# Binder design against a uracil-DNA glycosylase-like domain-containing protein from Bacteroidales

Target sequence: MNAEFAKTLRRRLYPLYESLIQSVKGFSYSKAFFCMQWGRNFPESEHAGILFVGRATNGWITDEEDIDVLFGNTADRIFNRDDQMQWVENSEGNNNGYNSRRSAFWRVIKRVSEYYYPEDWSSYIAWSNVCKVAPFNGGNPNNELYYAQLETCLKILEIEIEQLSPRIIVFLTGENWVQDFLSYLNHENYDQAIECKSWGEYKSTAYLIKNTIMICSEHPQGKNENLHSKAIIDIINDLK

Starting binder: VILASDEFTDDEIDEIIDKMWDQEDKIGEGSKEFYFELNGEDYFGVFFQYEDYDELYVKNEDGEWIDLFLKN

Predicted structure:
Amino acid sequence: MNAEFAKTLRRRLYPLYESLIQSVKGFSYSKAFFCMQWGRNFPESEHAGILFVGRATNGWITDEEDIDVLFGNTADRIFNRDDQMQWVENSEGNNNGYNSRRSAFWRVIKRVSEYYYPEDWSSYIAWSNVCKVAPFNGGNPNNELYYAQLETCLKILEIEIEQLSPRIIVFLTGENWVQDFLSYLNHENYDQAIECKSWGEYKSTAYLIKNTIMICSEHPQGKNENLHSKAIIDIINDLK
Amino acid sequence: VILASDEFTDDEIDEIIDKMWDQEDKIGEGSKEFYFELNGEDYFGVFFQYEDYDELYVKNEDGEWIDLFLKN
């Protein structure tokens, strides 16, 4: 991604992250603030590349909550002009700190991504979450934290998608986590599914929203990862 | 417990994971036991699923447990 992309994204997101910090101020525990991460080889063309979207972070690199530090000169906080995804591959098998091999989420993303990008797979994708705020020490936001951040997170995700301009978005969230976000992005226009793949007792459903293929699927934890990744790959290949 | 890199290549680890998931009748909730063949040898594996992370162990020919998700 070029320097203008990061500069424009930073400028648009700054006031929203000010609002986000204020909206969650009443929660006493340490919080992680997340922003979209992208690989150095993410396609620069409009409507190209794959964005994977999770629920929230499960542990993060900092509990910093000062907007000027989050958006400051330390590029490794929210924005990185180089590759922000290499840590996923580099953490595979770690016995100290995060180990992405232990994560069903990252194992499914790896399998889908390696199908299209056999080498340096993490450098070709982007990653976001529907919830930009989570407990610092791990776990998902509870309902109170979810609704406190929701209105601002809707706007942040919309800007992330507009600026990144991916061809494909894969939500690995389950329906309950993504429903509000899809309704917002589609402006409550109820487009019908353009494809659906069943895999075991689950399904993955594709929609065309704002000229982007949005695949709504499950969180991978506790599910057959070969069937899950195959369903996603089959949808992507069917909808070239 | 033995590190996976002392016994298997990264490609072999990926193949073991694939063989585990291809056994539909043995995949369920909680811990899962499975048998597989790799390079002409028979192996026994156990997959543990926790709330937000998983573990995968394989028993080698000497009866020692290898942590397949642990590299170093």

All structures here, and all verdicts on whether binding rises, falls or holds steady, come from computation rather than measurement.

## D14E+Y53H+E55Y

The binder's helical D14 lies near the target's like-charged E114. Loop residue Y53 rests against target R102, which strand residue E55 only grazes. What happens when all three are replaced?

Prediction: Binding is much weaker than for the starting design, which remains the running best. The mutant has no reliable modelled placement. Losing both a large ring and a negative charge near R102 may matter, but the replacements cannot be judged separately.

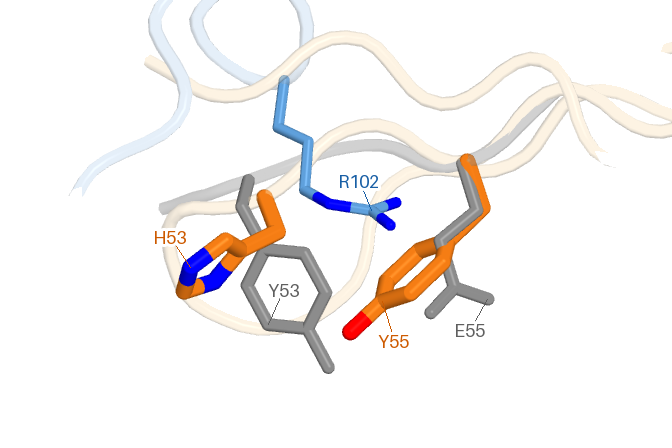
E55Y and Y53H, overlaid on the earlier pose near R102, with old side chains gray, new ones orange and target residues blue. Here and below, any dashes link polar atoms that lie close in one sampled model; a bond that most other predictions lack is treated as absent in the text.

## F47Y+D67E+F69M

On the binder's strands, F47 brushes target R107 and D67 forms a salt bridge with target R102. Loop residue F69 lies against the target's R101, R102 and R107 and makes a backbone hydrogen bond with N99. Are chemically similar side chains accepted here?

Prediction: Affinity decreases sharply, and no dependable pose emerges. One possible reason is that flexible methionine cannot match a flat ring among arginines, though either other replacement could contribute.

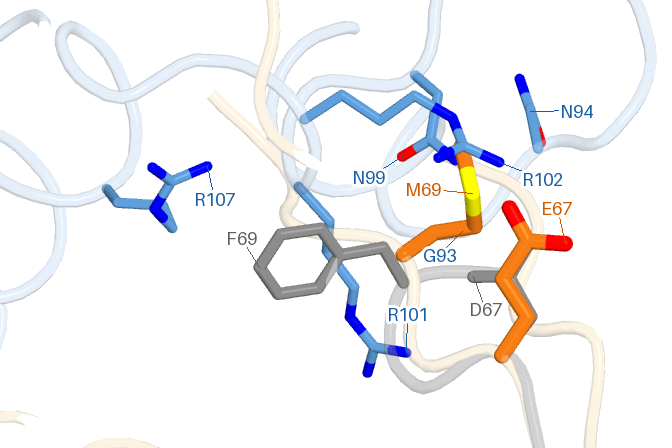
F69M and D67E, overlaid on the earlier pose near target N99, R101, R102 and R107.

## D22V

D22, in the binder's helix, hydrogen-bonds to target N226. How does a nonpolar valine fare there?

Prediction: Binding is about the same, so the starting design is kept. V22 cannot make that side-chain bond and only skims N226, suggesting that the bond contributes little.

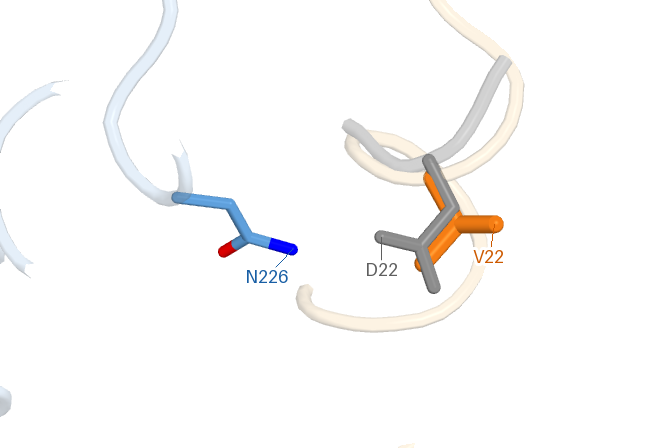
D22V beside target N226.

## D18Y+D67W+L68W

The binder's helical D18 forms a salt bridge with target R111 and a backbone hydrogen bond with N226. Binder D67 pairs with target R102, and loop residue L68 lightly touches target R101. What do three aromatic replacements do?

Prediction: This mutant binds far more weakly and cannot be placed with confidence. It removes acidic partners of the arginines while adding considerable bulk, and either change could be responsible.

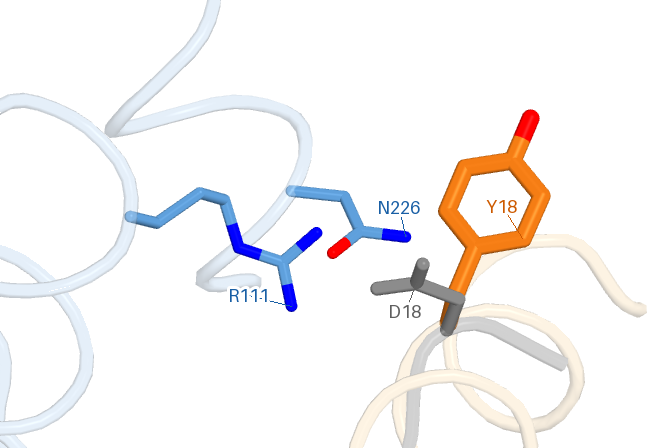
D18Y, overlaid on the earlier pose near target R111 and N226.

## Q49M

Binder strand residue Q49 makes only glancing contact with the target loop at Q221, G222 and K223. Does methionine change anything?

Prediction: Binding is stronger, and this mutant becomes the running best. M49 settles against target G222, as does binder W21, which gives up its contact with N226. Binder D18 and D52 now also lean on target N226 and N58, respectively. Glycine leaves its backbone exposed, and a pliable nonpolar side chain plausibly covers it better than a polar amide.

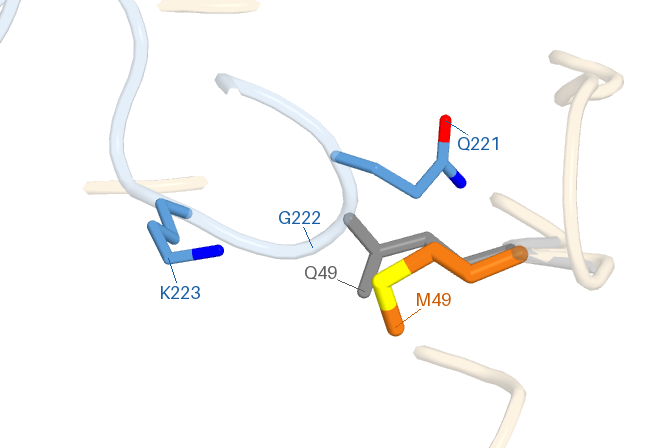
Q49M beside target Q221, G222 and K223.

## I17L+S31I+L70D

The binder's helical I17 grazes target R107, R111 and E225. In its loops, S31 has no lasting target contact and L70 rests on target N95. How does this trio of replacements compare with the running best?

Prediction: Affinity is essentially unchanged, and the replacements are not kept. L17 brushes R107, I31 stays clear of the target, and D70 still meets N95, so that contact apparently does not need leucine. Binder D14 no longer lies close to target E114, without evident net benefit.

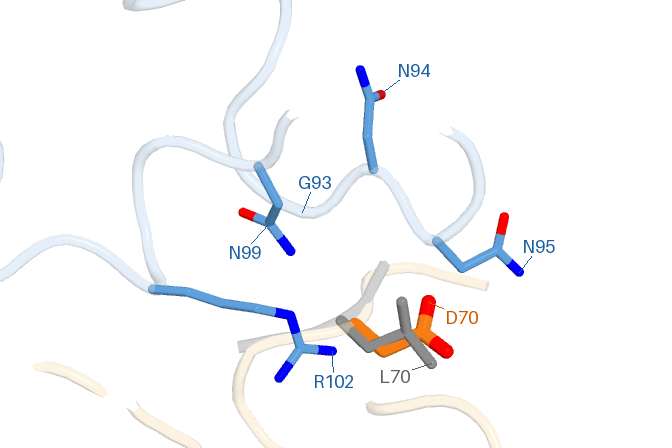
L70D near target G93, N94, N95, N99 and R102.

## D18W+W21Y+F69Y

In the running best, D18 pairs with target R111 and touches N226. Helical W21 covers target G222, K223 and N224, while F69 sits among the target's R101, R102 and R107. What follows from putting new rings at these positions?

Prediction: Binding is far weaker, with no trustworthy pose. Position 18 loses its charge, 21 gets a smaller ring and 69 gains a hydroxyl. Any of these could disturb the fit.

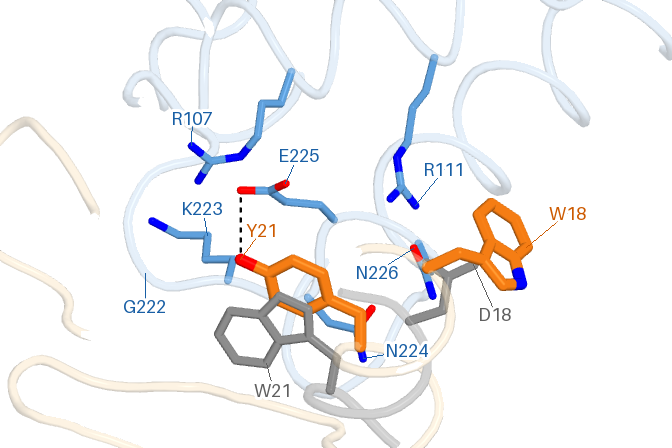
W21Y and D18W near target R107, R111 and G222 through N226.

## D52F+D67V+L70A

Binder loop residue D52 touches and hydrogen-bonds to target N58. Binder D67 pairs with target R102, and L70 contacts target N95. What if all three take these nonpolar replacements?

Prediction: The mutant binds more weakly. F52 lies against target N58 and G139, but V67 has no steady partner and A70 only brushes R102. Binder F69 loses its hydrogen bond to N99 and its contact with R107, and K71 loses its backbone bond to target G93. The binder's tail seems to loosen, which a new salt bridge from D14 to target K110 does not offset.

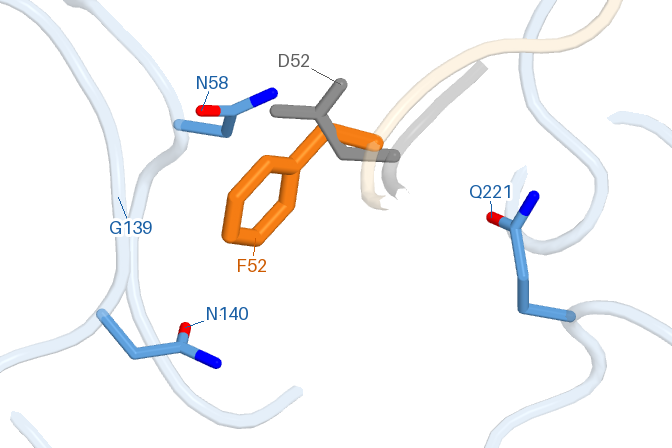
D52F near target N58, G139, N140 and Q221.

## D22A

In the running best, helical D22 no longer has a consistent target contact. Does trimming it to alanine matter?

Prediction: Affinity increases, making this the new running best. A22 only grazes target N224, so contacts do not explain the gain. Alanine favors helices more than aspartate or valine does, which could account for both results at this position, although valine was tested before Q49M.

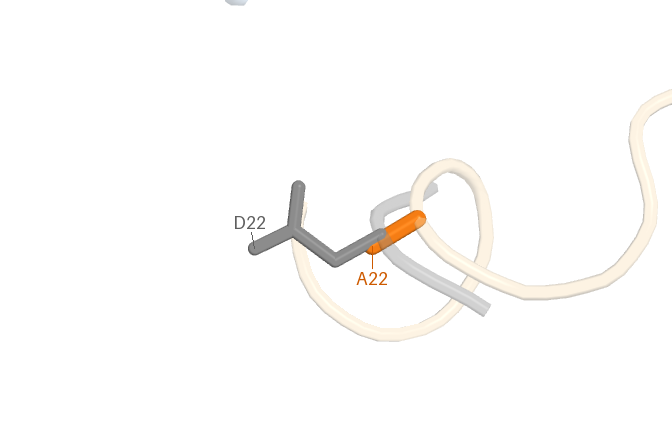
D22A, with no target residue near enough to draw.

## F47Y+D67V+F69I

Binder F47 skims target R107, D67 pairs with target R102, and F69 nestles against the target's arginine cluster. How do tyrosine and two branched side chains perform?

Prediction: Binding is much weaker, and the complex cannot be modelled reliably. D67V appeared earlier in a mutant with a smaller loss, hinting that F69I or F47Y adds to the damage, though the other residues differ too.

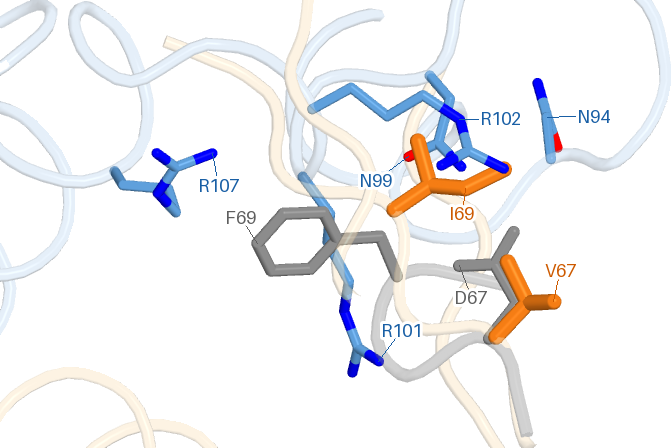
F69I and D67V, overlaid on the earlier pose near target N99, R101, R102 and R107.

## I27L+E29K+L70D

Neither the binder's helical I27 nor its loop residue E29 holds a target contact, while L70 rests on target N95. What comes of this combination, which includes a charge reversal?

Prediction: The mutant binds more tightly, and all three replacements enter the running best. K29 forms a salt bridge with target E201, L27 remains out of contact, and D70 still touches N95. The new charge pair is a plausible cause, but no mutant tests E29K alone.

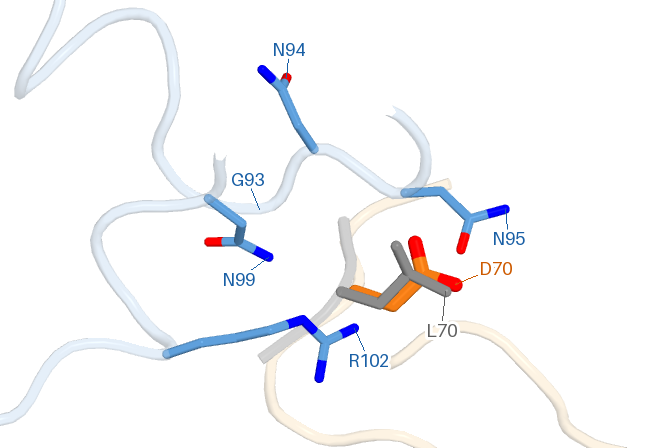
L70D beside target G93, N94, N95, N99 and R102.

## D52F

Binder D52 still touches and hydrogen-bonds to target N58. What does phenylalanine do here on its own?

Prediction: Affinity holds about level, and D52 is retained. F52 spreads over target N58, G139 and N140, perhaps making up for the lost hydrogen bond. This suggests that the earlier decline with D52F+D67V+L70A came mainly from the other replacements.

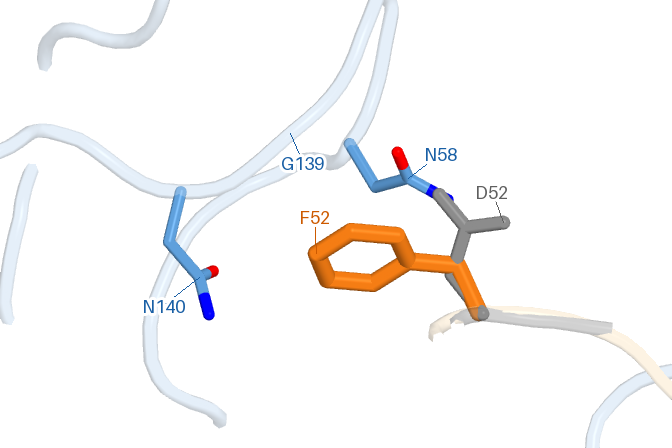
D52F beside target N58, G139 and N140.

## Y50F

Binder loop residue Y50 makes a backbone hydrogen bond with target Q221. Does its hydroxyl matter?

Prediction: Binding is comparable, so the running best stands. F50 keeps the bond to Q221, which evidently does not depend on the hydroxyl.

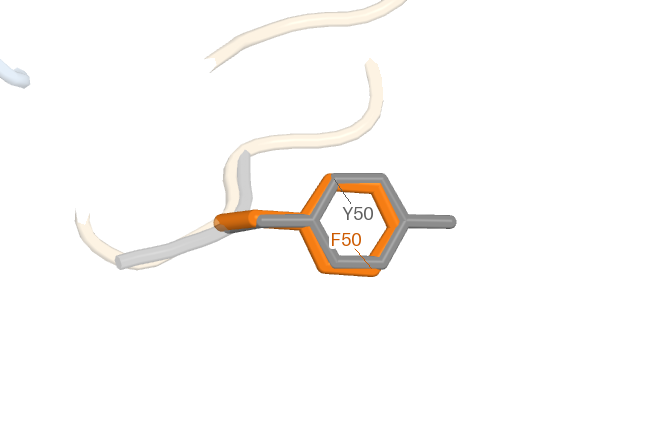
Y50F, with no target residue within drawing range.

## N39D

N39 sits in a binder loop without a regular target contact. What is the effect of a negative charge there?

Prediction: There is no appreciable change in affinity, and N39 stays. D39 also finds no partner, so its charge is probably too remote to count.

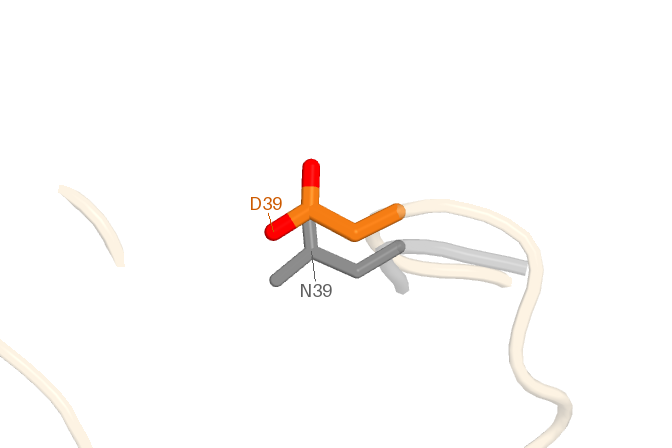
N39D, with no target residue close enough to show.

## Y57F

Y57 lies on a binder strand and has no persistent contact with the target. What happens without its hydroxyl?

Prediction: The mutant binds about as tightly and is not carried forward. F57 likewise stays off the target, and the retained ring presumably serves the fold equally well.

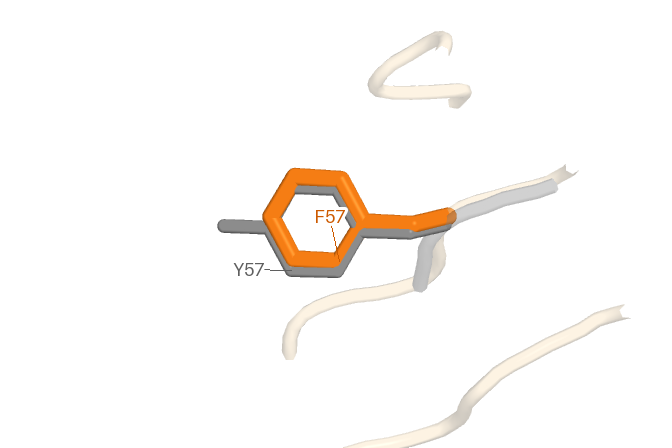
Y57F, with no target residue near enough to appear.

## Q23N

Q23, in the binder's helix, makes no sustained target contact. Does shortening it by one carbon have an effect?

Prediction: Affinity decreases, so Q23 is kept. N23 does not engage the target either, but the salt bridge to target E201 passes from binder K29 to K26. Asparagine suits helices less well than glutamine and may shift this end of the helix.

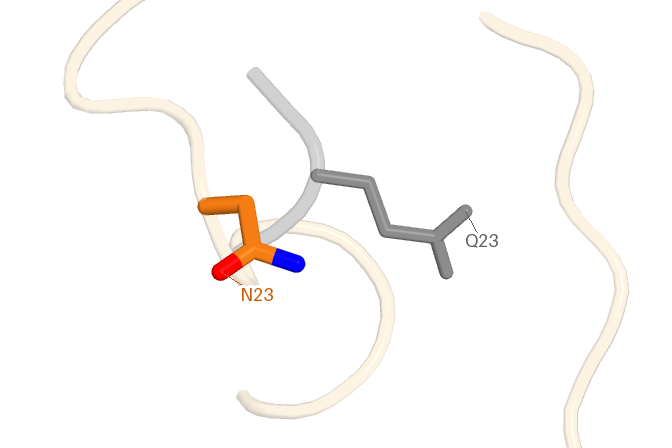
Q23N, with no target residue in range to draw.

## E55K

Binder strand residue E55 only brushes target R102. What does reversing its charge do?

Prediction: Binding is far weaker, and the running best is unchanged. K55 puts a positive charge near R102. Binder Y53 loses its contact with R102, D14 its contact with R111, and K29 its salt bridge to E201. New backbone hydrogen bonds from binder W21 and D25 to target N224, and a contact from K26 to E201, do not compensate. Repulsion probably displaces the binder. Both this mutant and the one containing E55Y lack the acid, which may itself be valuable.

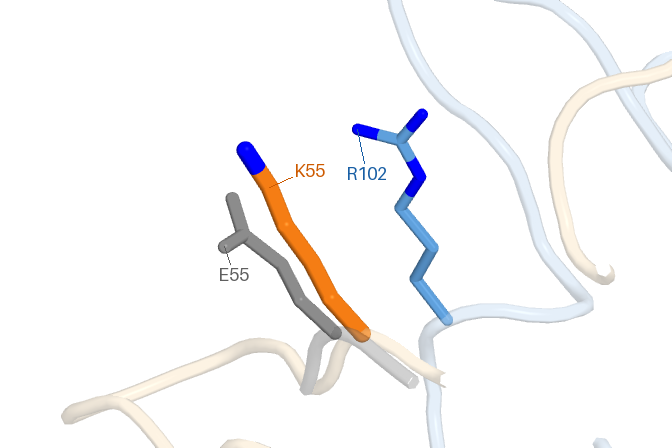
E55K beside target R102.

## What the target wants from a binder

The best design overall carries D22A+I27L+E29K+Q49M+L70D. It has a confidently modelled interface and is predicted to bind far more tightly than the start.

Final binder: VILASDEFTDDEIDEIIDKMWAQEDKLGKGSKEFYFELNGEDYFGVFFMYEDYDELYVKNEDGEWIDLFDKN

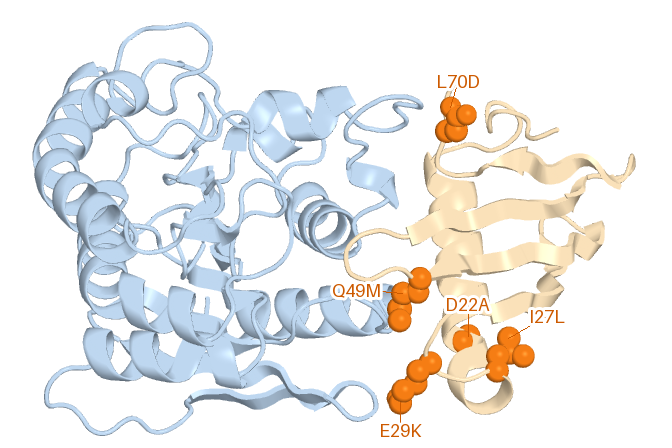
The final complex, with the target pale blue, the binder pale orange and side chains that differ from the start as orange spheres.

The predictions favor meeting the target's arginines with acids and aromatic rings. Binder D14 pairs with R101, D18 with R111, D54 with R107 and D67 with R102. Y53 lies against R102, and F69 against R101, R102 and R107. Every mutant that replaced D18, D67 or F69 had weaker predicted binding, though each carried other replacements too. Backbone hydrogen bonds from binder D54 to target R102 and from K71 to G93 complete this patch.

At the target's G222 to N224 loop, the predictions favor nonpolar cover from W21 and M49, with alanine at nearby helix position 22. Lysine at 29 complements target E201, although its benefit was seen only in combination. Binder positions 39, 50, 52 and 57 tolerate the replacements tried.

The predictions argue against a positive charge at 55, asparagine at 23, and replacing several of the arginines' partners at once. Even a residue that scarcely touches the target can matter, probably through its charge or its effect on the helix.